# Minibinder design against a Xanthobacteraceae MPN domain-containing protein

Target, MPN domain-containing protein: MARKGAGRNGNALSTDSFAVTDPPGLAEASAHYIGHRERLRERFRQAGADALPDYELLELVLFRAVPRADVKPLAKSLIDRFGSFAEVVAAAPGRLREVKGVGDAIVTELKLIGAAVERVTRGKVRERPVLSSWSAVLAHCRAAMAFAEQEQFRILFLDKRNQLILDEVQQRGTVDHTPVYPREVVKRALEVAASAIILVHNHPTTPFSITLDHAQYH

Starting binder: MRVLDEDAPISPSTMRALLAEPGRLYEFENGAVWRVEALRRDDDDDEQVILVLRKENAPLLEEEEE

Predicted starting complex, target first:
């Protein structure tokens, strides 16, 4: 296979410091992947993250770690294993490596996203809604727990303008939860300069609860 | 002023006990004083329990009725 100016023809073995043109059939496959990747990036830019299923969000992340292969099967495997994009990002490195095709590069990209989220949300809520009325509190809780399938205990910390500083889930489910003590809650409130603490205990009898003025939907 | 048992974990029953005494002040070991401003639950008691504690002198949560 002739490669113009190229030293080696090997999938993993090219030692030249060059962008290598592959055989025509492989070059078409490379262009095909490039076209798919650009179309997916464009959909994300135009329609935002909410328009993409979790495995497509994962494809966008995997593009940086896997430059020349179709990552869709791997993205789907990760979602199948862990449940959601958020759970994949949160998963322990050792558990991630149990998935075929996941190595150090992929783990690094996923943990970098987790670190970014942690840095952005440390001591702050990404959005700072003002929860100055019962309607606002209830709307926030409904949105935050819309997909909760398990009992949750959450603590909301507000500043003196009733802006949400921090929303922490303390316990999920009835089996695996850490005790929450009043002294630790107040200590946390002082650390974040909160002037109000809202304790929320939710008993989901359905996937989510719709009450108040809006009609119930199935 | 009441002293909350800071060594007992917060539970739904603890939150309901606080519900019975809105406006009550609780002093914590560090001298922090917090007021029970409001508490809300569904008619069945168990669907959702929300308790609001506010530092003395902080702005109150507005009441919005339908």
């Amino acid at each position: 296979m002739a490669r113009k100016g190229a030293g080696r023809n090997g999938n993993a073995l090219s030692t030249d410091s060059f962008a290598v043109t592959d055989p025509p059939g492989l070059a078409e496959a490379s262009a095909h992947y490039i076209g798919h990747r650009e179309r997916l990036r464009e959909r994300f830019r135009q329609a935002g993250a909410d328009a993409l299923p979790d495995y497509e969000l994962l494809e966008l992340v995997l593009f940086r770690a896997v430059p020349r292969a179709d990552v869709k099967p791997l993205a789907k495997s990760l979602i199948d294993r862990f449940g959601s994009f958020a759970e994949v990002v949160a998963a322990a490195p050792g558990r991630l490596r149990e998935v075929k095709g996941v190595g150090d590069a992929i783990v690094t990209e996923l943990k970098l996203i987790g670190a970014a989220v942690e840095r952005v949300t440390r001591g702050k809520v990404r959005e700072r809604p003002v929860l100055s009325s019962w309607s606002a509190v209830l709307a926030h809780c409904r949105a935050a727990m819309a997909f909760a399938e398990q009992e949750q205990f959450r603590i909301l910390f507000l500043d003196k303008r009733n802006q949400l500083i921090l929303d922490e889930v303390q316990q999920r489910g009835t089996v695996d939860h850490t005790p929450v003590y009043p002294r630790e809650v107040v200590k946390r409130a002082l650390e974040v300069a909160a002037s109000a603490i809202i304790l929320v205990h939710n008993h989901p009898t359905t996937p989510f609860s719709i009450t108040l003025d809006h009609a119930q939907y199935h | 002023m009441r002293v909350l048992d800071e060594d007992a974990p917060i539970s739904p029953s603890t939150m309901r006990a606080l519900l019975a005494e809105p406006g009550r002040l609780y002093e914590f070991e560090n001298g922090a004083v917090w007021r029970v401003e409001a508490l809300r639950r569904d008619d069945d008691d168990d669907e959702q329990v929300i308790l609001v504690l506010r530092k003395e002198n902080a702005p109150l949560l507005e009441e919005e009725e339908e």

All structures and binding outcomes here are computed predictions, not measurements.

## The binder's second and third strands and the loop between them

Step 1. p.Lys55Gln is predicted to be neutral for binding relative to the parent sequence, the best design so far and at this point the starting binder. The edit removes a positive charge from the third strand, but neither version docks reliably. Lys55 stays.

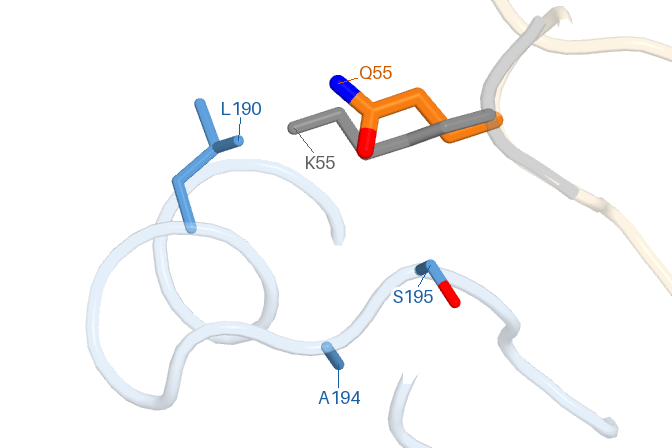
p.Lys55Gln with target Leu190, Ala194 and Ser195, showing the old side chain in gray, the new in orange and target residues in blue. These views use one predicted model apiece and draw its polar contacts as dashes; some don't hold up in repeat predictions, and the text doesn't count them.

Step 2. On a quick pass, p.Asp46Glu with p.Glu47Gly seems binding-neutral in the model. Lengthening one acidic side chain and removing its neighbor leaves this loop without a dependable position on the target. Neither edit is kept.

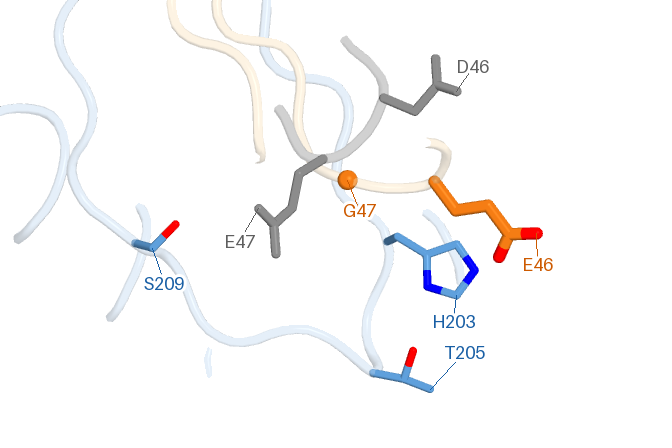
p.Asp46Glu and p.Glu47Gly with target His203, Thr205 and Ser209.

Step 3. Combining p.Arg40Val, p.Ile50Pro and p.Val52Phe gives a predicted loss relative to the parent sequence. Docking remains uncertain, so contacts cannot explain it. Proline lacks a backbone NH and may disturb the third strand, but no edit is isolated, and all are dropped.

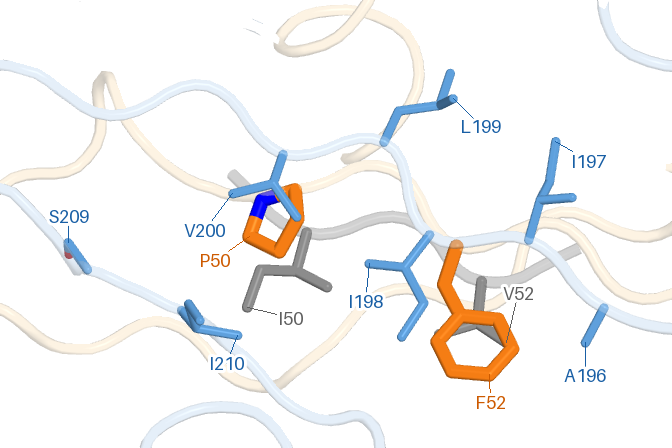
p.Ile50Pro and p.Val52Phe with target Ala196 through Val200, Ser209 and Ile210.

Step 4. p.Glu47Ile is computed to be neutral for binding. A hydrophobic side chain at this loop position settles the docking no better than glutamate does, and it is not kept.

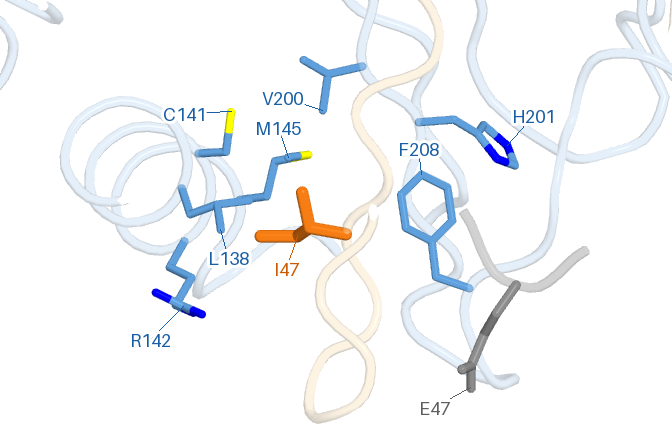
p.Glu47Ile with target Leu138, Met145, His201 and Phe208, the old binder overlaid on the new pose.

Step 5. p.Trp34Ile with p.Gln48Leu looks binding-neutral in the prediction. Where the parent sequence has no reliable placement, Ile34 in the second strand grazes target Val186 and Leu48 in the loop rests against target Asn202. These contacts bring no clear benefit, and both edits are set aside.

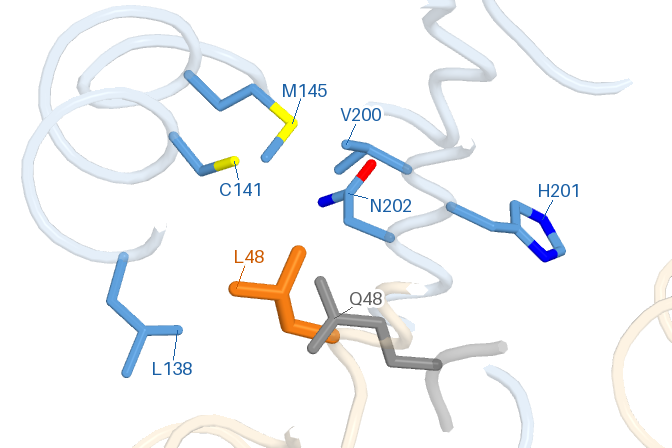
p.Gln48Leu with target Val200, His201 and Asn202.

## The binder's ends

Step 6. For p.Glu66Lys, the modelled result is parity with the parent sequence. Reversing the charge of the last residue yields only a glancing contact with target His214, so Glu66 stays.

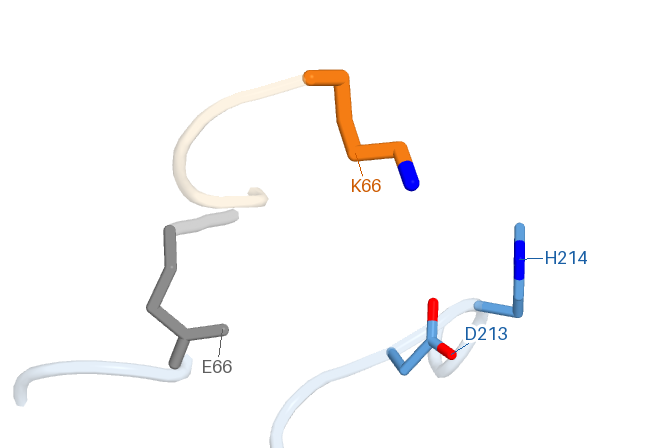
p.Glu66Lys with target Asp213 and His214, the old binder overlaid on the new pose.

Step 7. p.Pro9Gln is predicted to be neutral for binding. Glutamine should loosen the N-terminal loop and offer a polar group, but docking is unresolved either way. Pro9 stays.

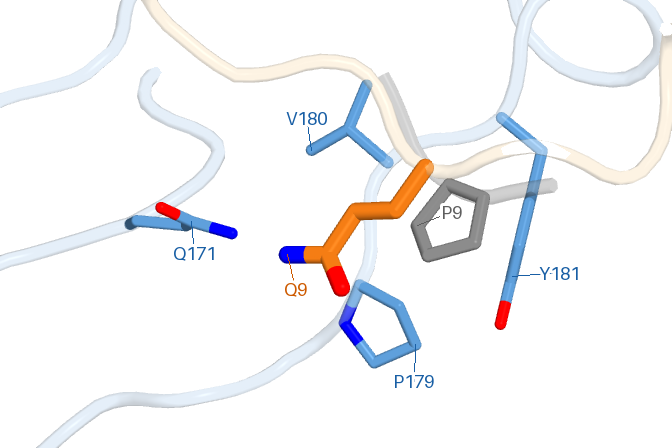
p.Pro9Gln with target Gln171, Pro179, Val180 and Tyr181.

## The faces toward target His203, Phe153 and Trp134

Step 8. At first look, p.Gln48Ser seems to help predicted binding. The binder, previously without a reliable placement, now docks with Ser48 hydrogen-bonded to the backbone of target His203 and packed against target Phe208. A short hydroxyl side chain may suit this spot by letting the loop approach the target backbone closely. The edit is carried forward.

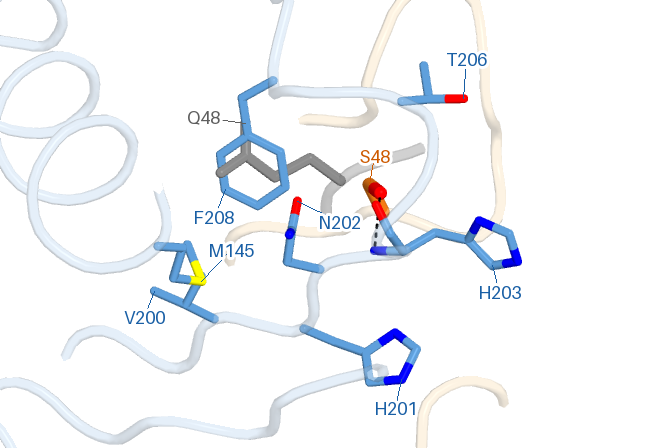
p.Gln48Ser with target Asn202, His203 and Phe208.

Step 9. Pairing p.Ile10Phe with p.Arg40Leu gives a computed gain over the parent sequence. In the N-terminal loop, Ile10 packs against target Phe153, Val180 and Pro182. Phe10 keeps Phe153, Pro182 and the backbone hydrogen bond to Val180, and extends to Tyr181, Val185 and Leu199. In the second strand, Leu40 retains arginine's contact with target Trp134 while trading Ile210 and Leu212 for Leu138 and Ala215.

Nearby, binder Leu39 gains a backbone hydrogen bond with target Gln216 and binder Arg41 packs against it, while binder Asp43 and Asp45 lose their contacts with target Thr211 and Thr206. Both edits plausibly fit nonpolar patches better, though their contributions cannot be separated. Both are kept.

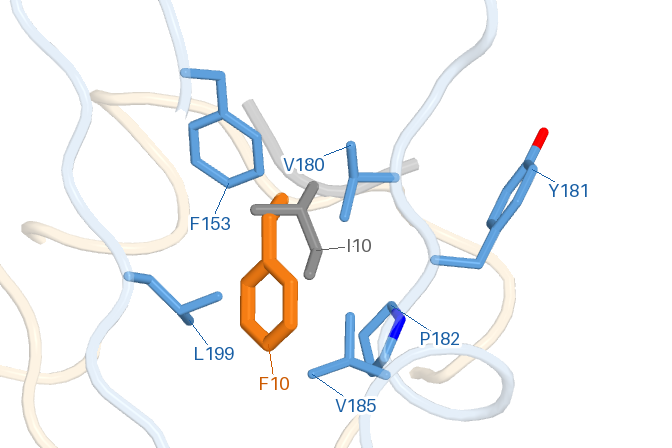
p.Ile10Phe with target Phe153, Tyr181, Pro182, Val185 and Leu199.

## The faces toward target Val186 and the Ser195 strand

Step 10. p.Phe28Leu with p.Lys55Leu is predicted to be unfavorable for binding. In the first strand, Phe28 covers target Pro182 and Val186, whereas leucine reaches only Val186. Leu55 preserves lysine's packing and backbone bond with target Ser195. Binder Trp34 also shifts from target Ala189, Ser195 and Ala196 toward Val185. Losing the ring's coverage is a possible but untested cause, and both edits are dropped.

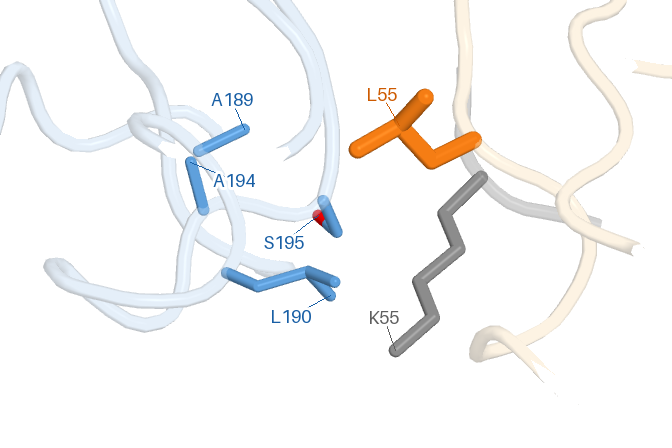
p.Lys55Leu with target Ala189, Leu190, Ala194 and Ser195.

Step 11. A quick pass suggests that p.Met15Phe hurts modelled binding. Both side chains pack from the first helix against target Phe153 and Leu199, and the only contact lost is between binder Arg41 and target Gln216. That explains little, though flexible methionine may fit here better than a rigid ring. Met15 stays.

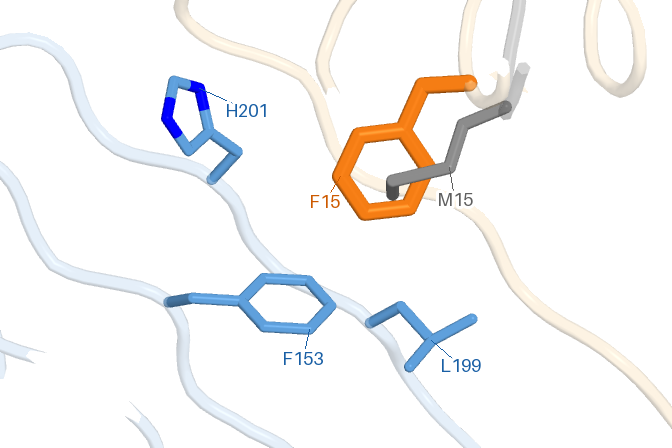
p.Met15Phe with target Phe153, Leu199 and His201.

Step 12. For p.Leu39Met with p.Lys55Phe, the prediction is a loss relative to the parent sequence. The backbone bond from Leu39 to target Gln216 gives way to light contact between Met39 and target Ala215 and Gln216, and binder Arg41 leaves Gln216. Phe55 only reproduces lysine's contacts with target Ser195. The lost bond may matter, but a cost from hydrophobic residues at position 55 would also fit both this step and step 10. Neither edit is kept.

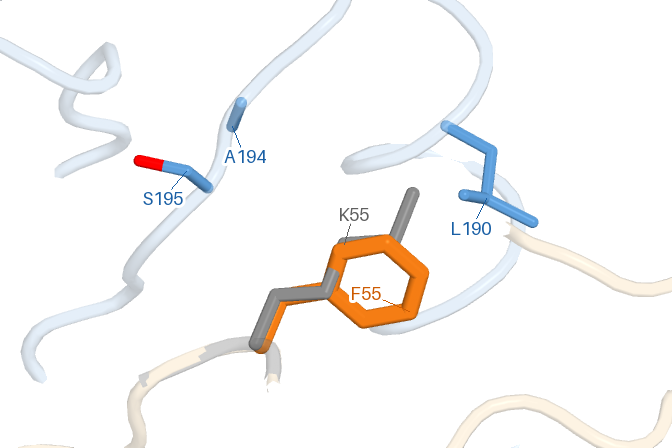
p.Lys55Phe with target Leu190, Ala194 and Ser195.

Step 13. p.Trp34Tyr is computed to be favorable for binding. Tryptophan touches target Val186, Ala189, Ser195, Ala196 and Ile197, while tyrosine keeps only Val186 and Ile197. Binder Arg41 again leaves target Gln216, so that loss need not be harmful. The contacts do not account for the gain; perhaps the smaller ring sits more easily between the target's helix and strand. Tyr34 is carried forward.

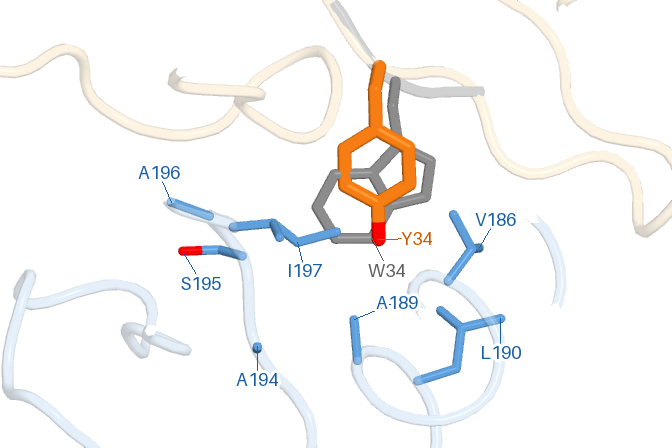
p.Trp34Tyr with target Val186, Ala189, Ser195, Ala196 and Ile197.

Step 14. p.Leu53Val seems to hurt predicted binding severely. Both residues make the same backbone hydrogen bond from the third strand to target Ile197, so the contacts leave the drop unexplained. The shorter, beta-branched valine may support the surrounding packing less well. Leu53 stays.

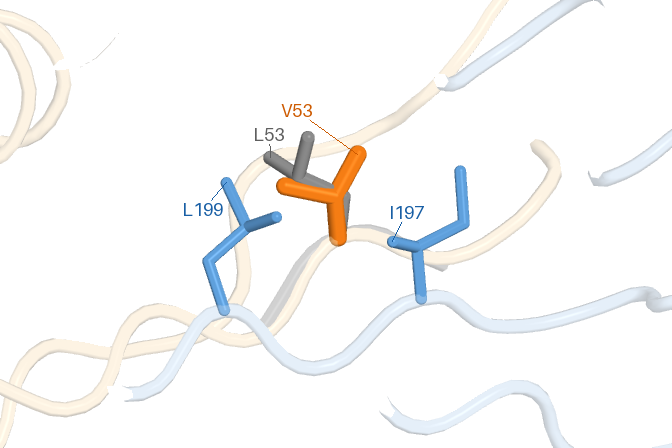
p.Leu53Val with target Ile197 and Leu199.

## The rim near target Arg183, Gln216 and His203

Step 15. Combining p.Glu6Asp with p.Glu64Asp gives a modelled loss relative to the parent sequence. In the N-terminal loop, Asp6 keeps a backbone hydrogen bond and packing with target Arg183, but loses glutamate's side-chain bond to that residue's backbone and its packing on target Pro182. Binder Glu29 also loses its salt bridge with Arg183. Near the C-terminus, Asp64 bonds to the backbone of target Ser135, where Glu64 has no lasting contact. Aspartate may be too short at position 6, although that edit is not tested alone. Both are dropped.

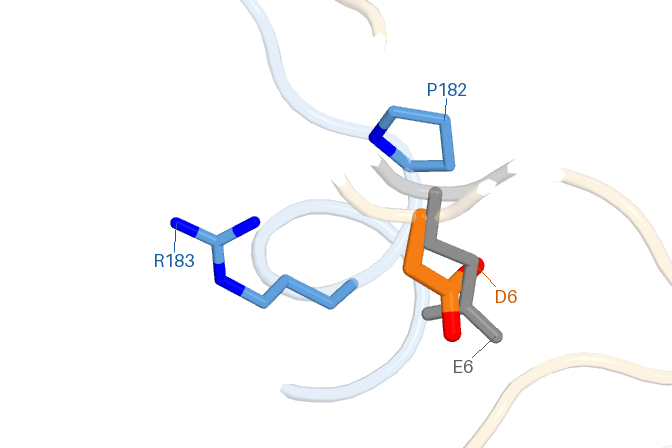
p.Glu6Asp with target Pro182 and Arg183.

Step 16. Together, p.Ser11Thr, p.Ala38Gly and p.Asp43Pro are predicted to be favorable for binding. Position 11 stays clear of the target. In the second strand, Ala38 packs on target Trp134 and Tyr217, whereas Gly38 only brushes Trp134 and Gln216. Pro43 lightly touches target Thr211, where Asp43 has no stable partner. Binder Asp45 gains a hydrogen bond to target His203, and binder Glu47 no longer sits close to the like-charged target Glu151. A better-placed acidic loop may explain the gain, but no single edit can be credited. All three are kept.

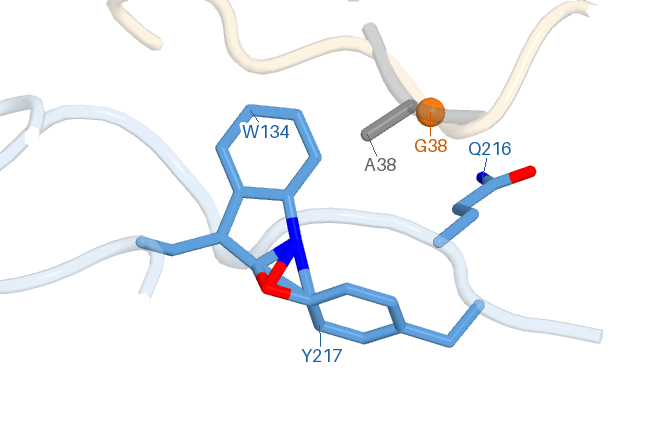
p.Ala38Gly with target Trp134, Gln216 and Tyr217.

Step 17. On a quick pass, p.Glu6Trp with p.Glu47Met seems to hurt computed binding badly. Trp6 still packs on target Pro182 and Arg183 but loses the hydrogen bond to the Arg183 backbone. Met47 retains glutamate's backbone bond to target His201 and packing on His203, and adds packing on His201. Both replacements tried for Glu6 lose the same bond, which suggests that it matters, though each comes with a second edit. Neither edit is kept.

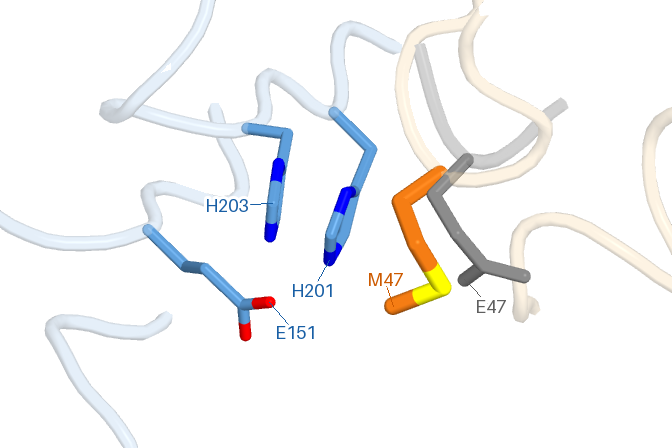
p.Glu47Met with target Glu151, His201 and His203.

## What the target wants from a binder

The best design carries p.Ile10Phe, p.Ser11Thr, p.Trp34Tyr, p.Ala38Gly, p.Arg40Leu, p.Asp43Pro and p.Gln48Ser. It docks with confidence and is predicted to bind far better than the starting binder.

Final binder: MRVLDEDAPFTPSTMRALLAEPGRLYEFENGAVYRVEGLLRDPDDDESVILVLRKENAPLLEEEEE

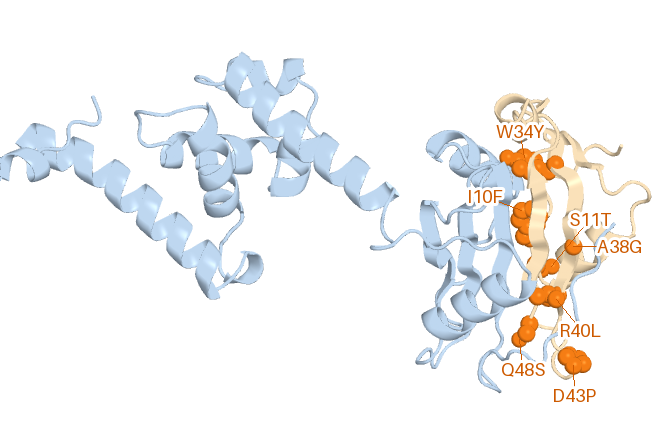
The final complex, with the target in pale blue, the binder in pale orange and side chains that differ from the start as orange spheres.

The predictions favor a binder that pairs with an exposed target strand: the backbones of binder Val49, Leu51, Leu53 and Lys55 bond to target His201, Leu199, Ile197 and Ser195. Nonpolar side chains flank this pairing. On one side, binder Phe10 and Met15 cover target Phe153 and Leu199, and aromatic Phe28 and Tyr34 cover target Val186. On the other, binder Leu40 and Val52 meet target Trp134, and binder Ile50 meets target Val200 and Leu212.

At the edges, the predictions favor polar groups: a small hydroxyl at binder position 48 for the target His203 backbone, and acidic binder Glu6, Asp7 and Glu29 around target Arg183, with acids kept away from target Glu151.

The models argue against valine at binder position 53 and phenylalanine at 15, and prefer tyrosine to tryptophan at 34. Less certainly, because the edits come in combination, they discourage replacing binder Glu6, Phe28 or Leu39, making position 55 hydrophobic, or putting proline in the pairing strand.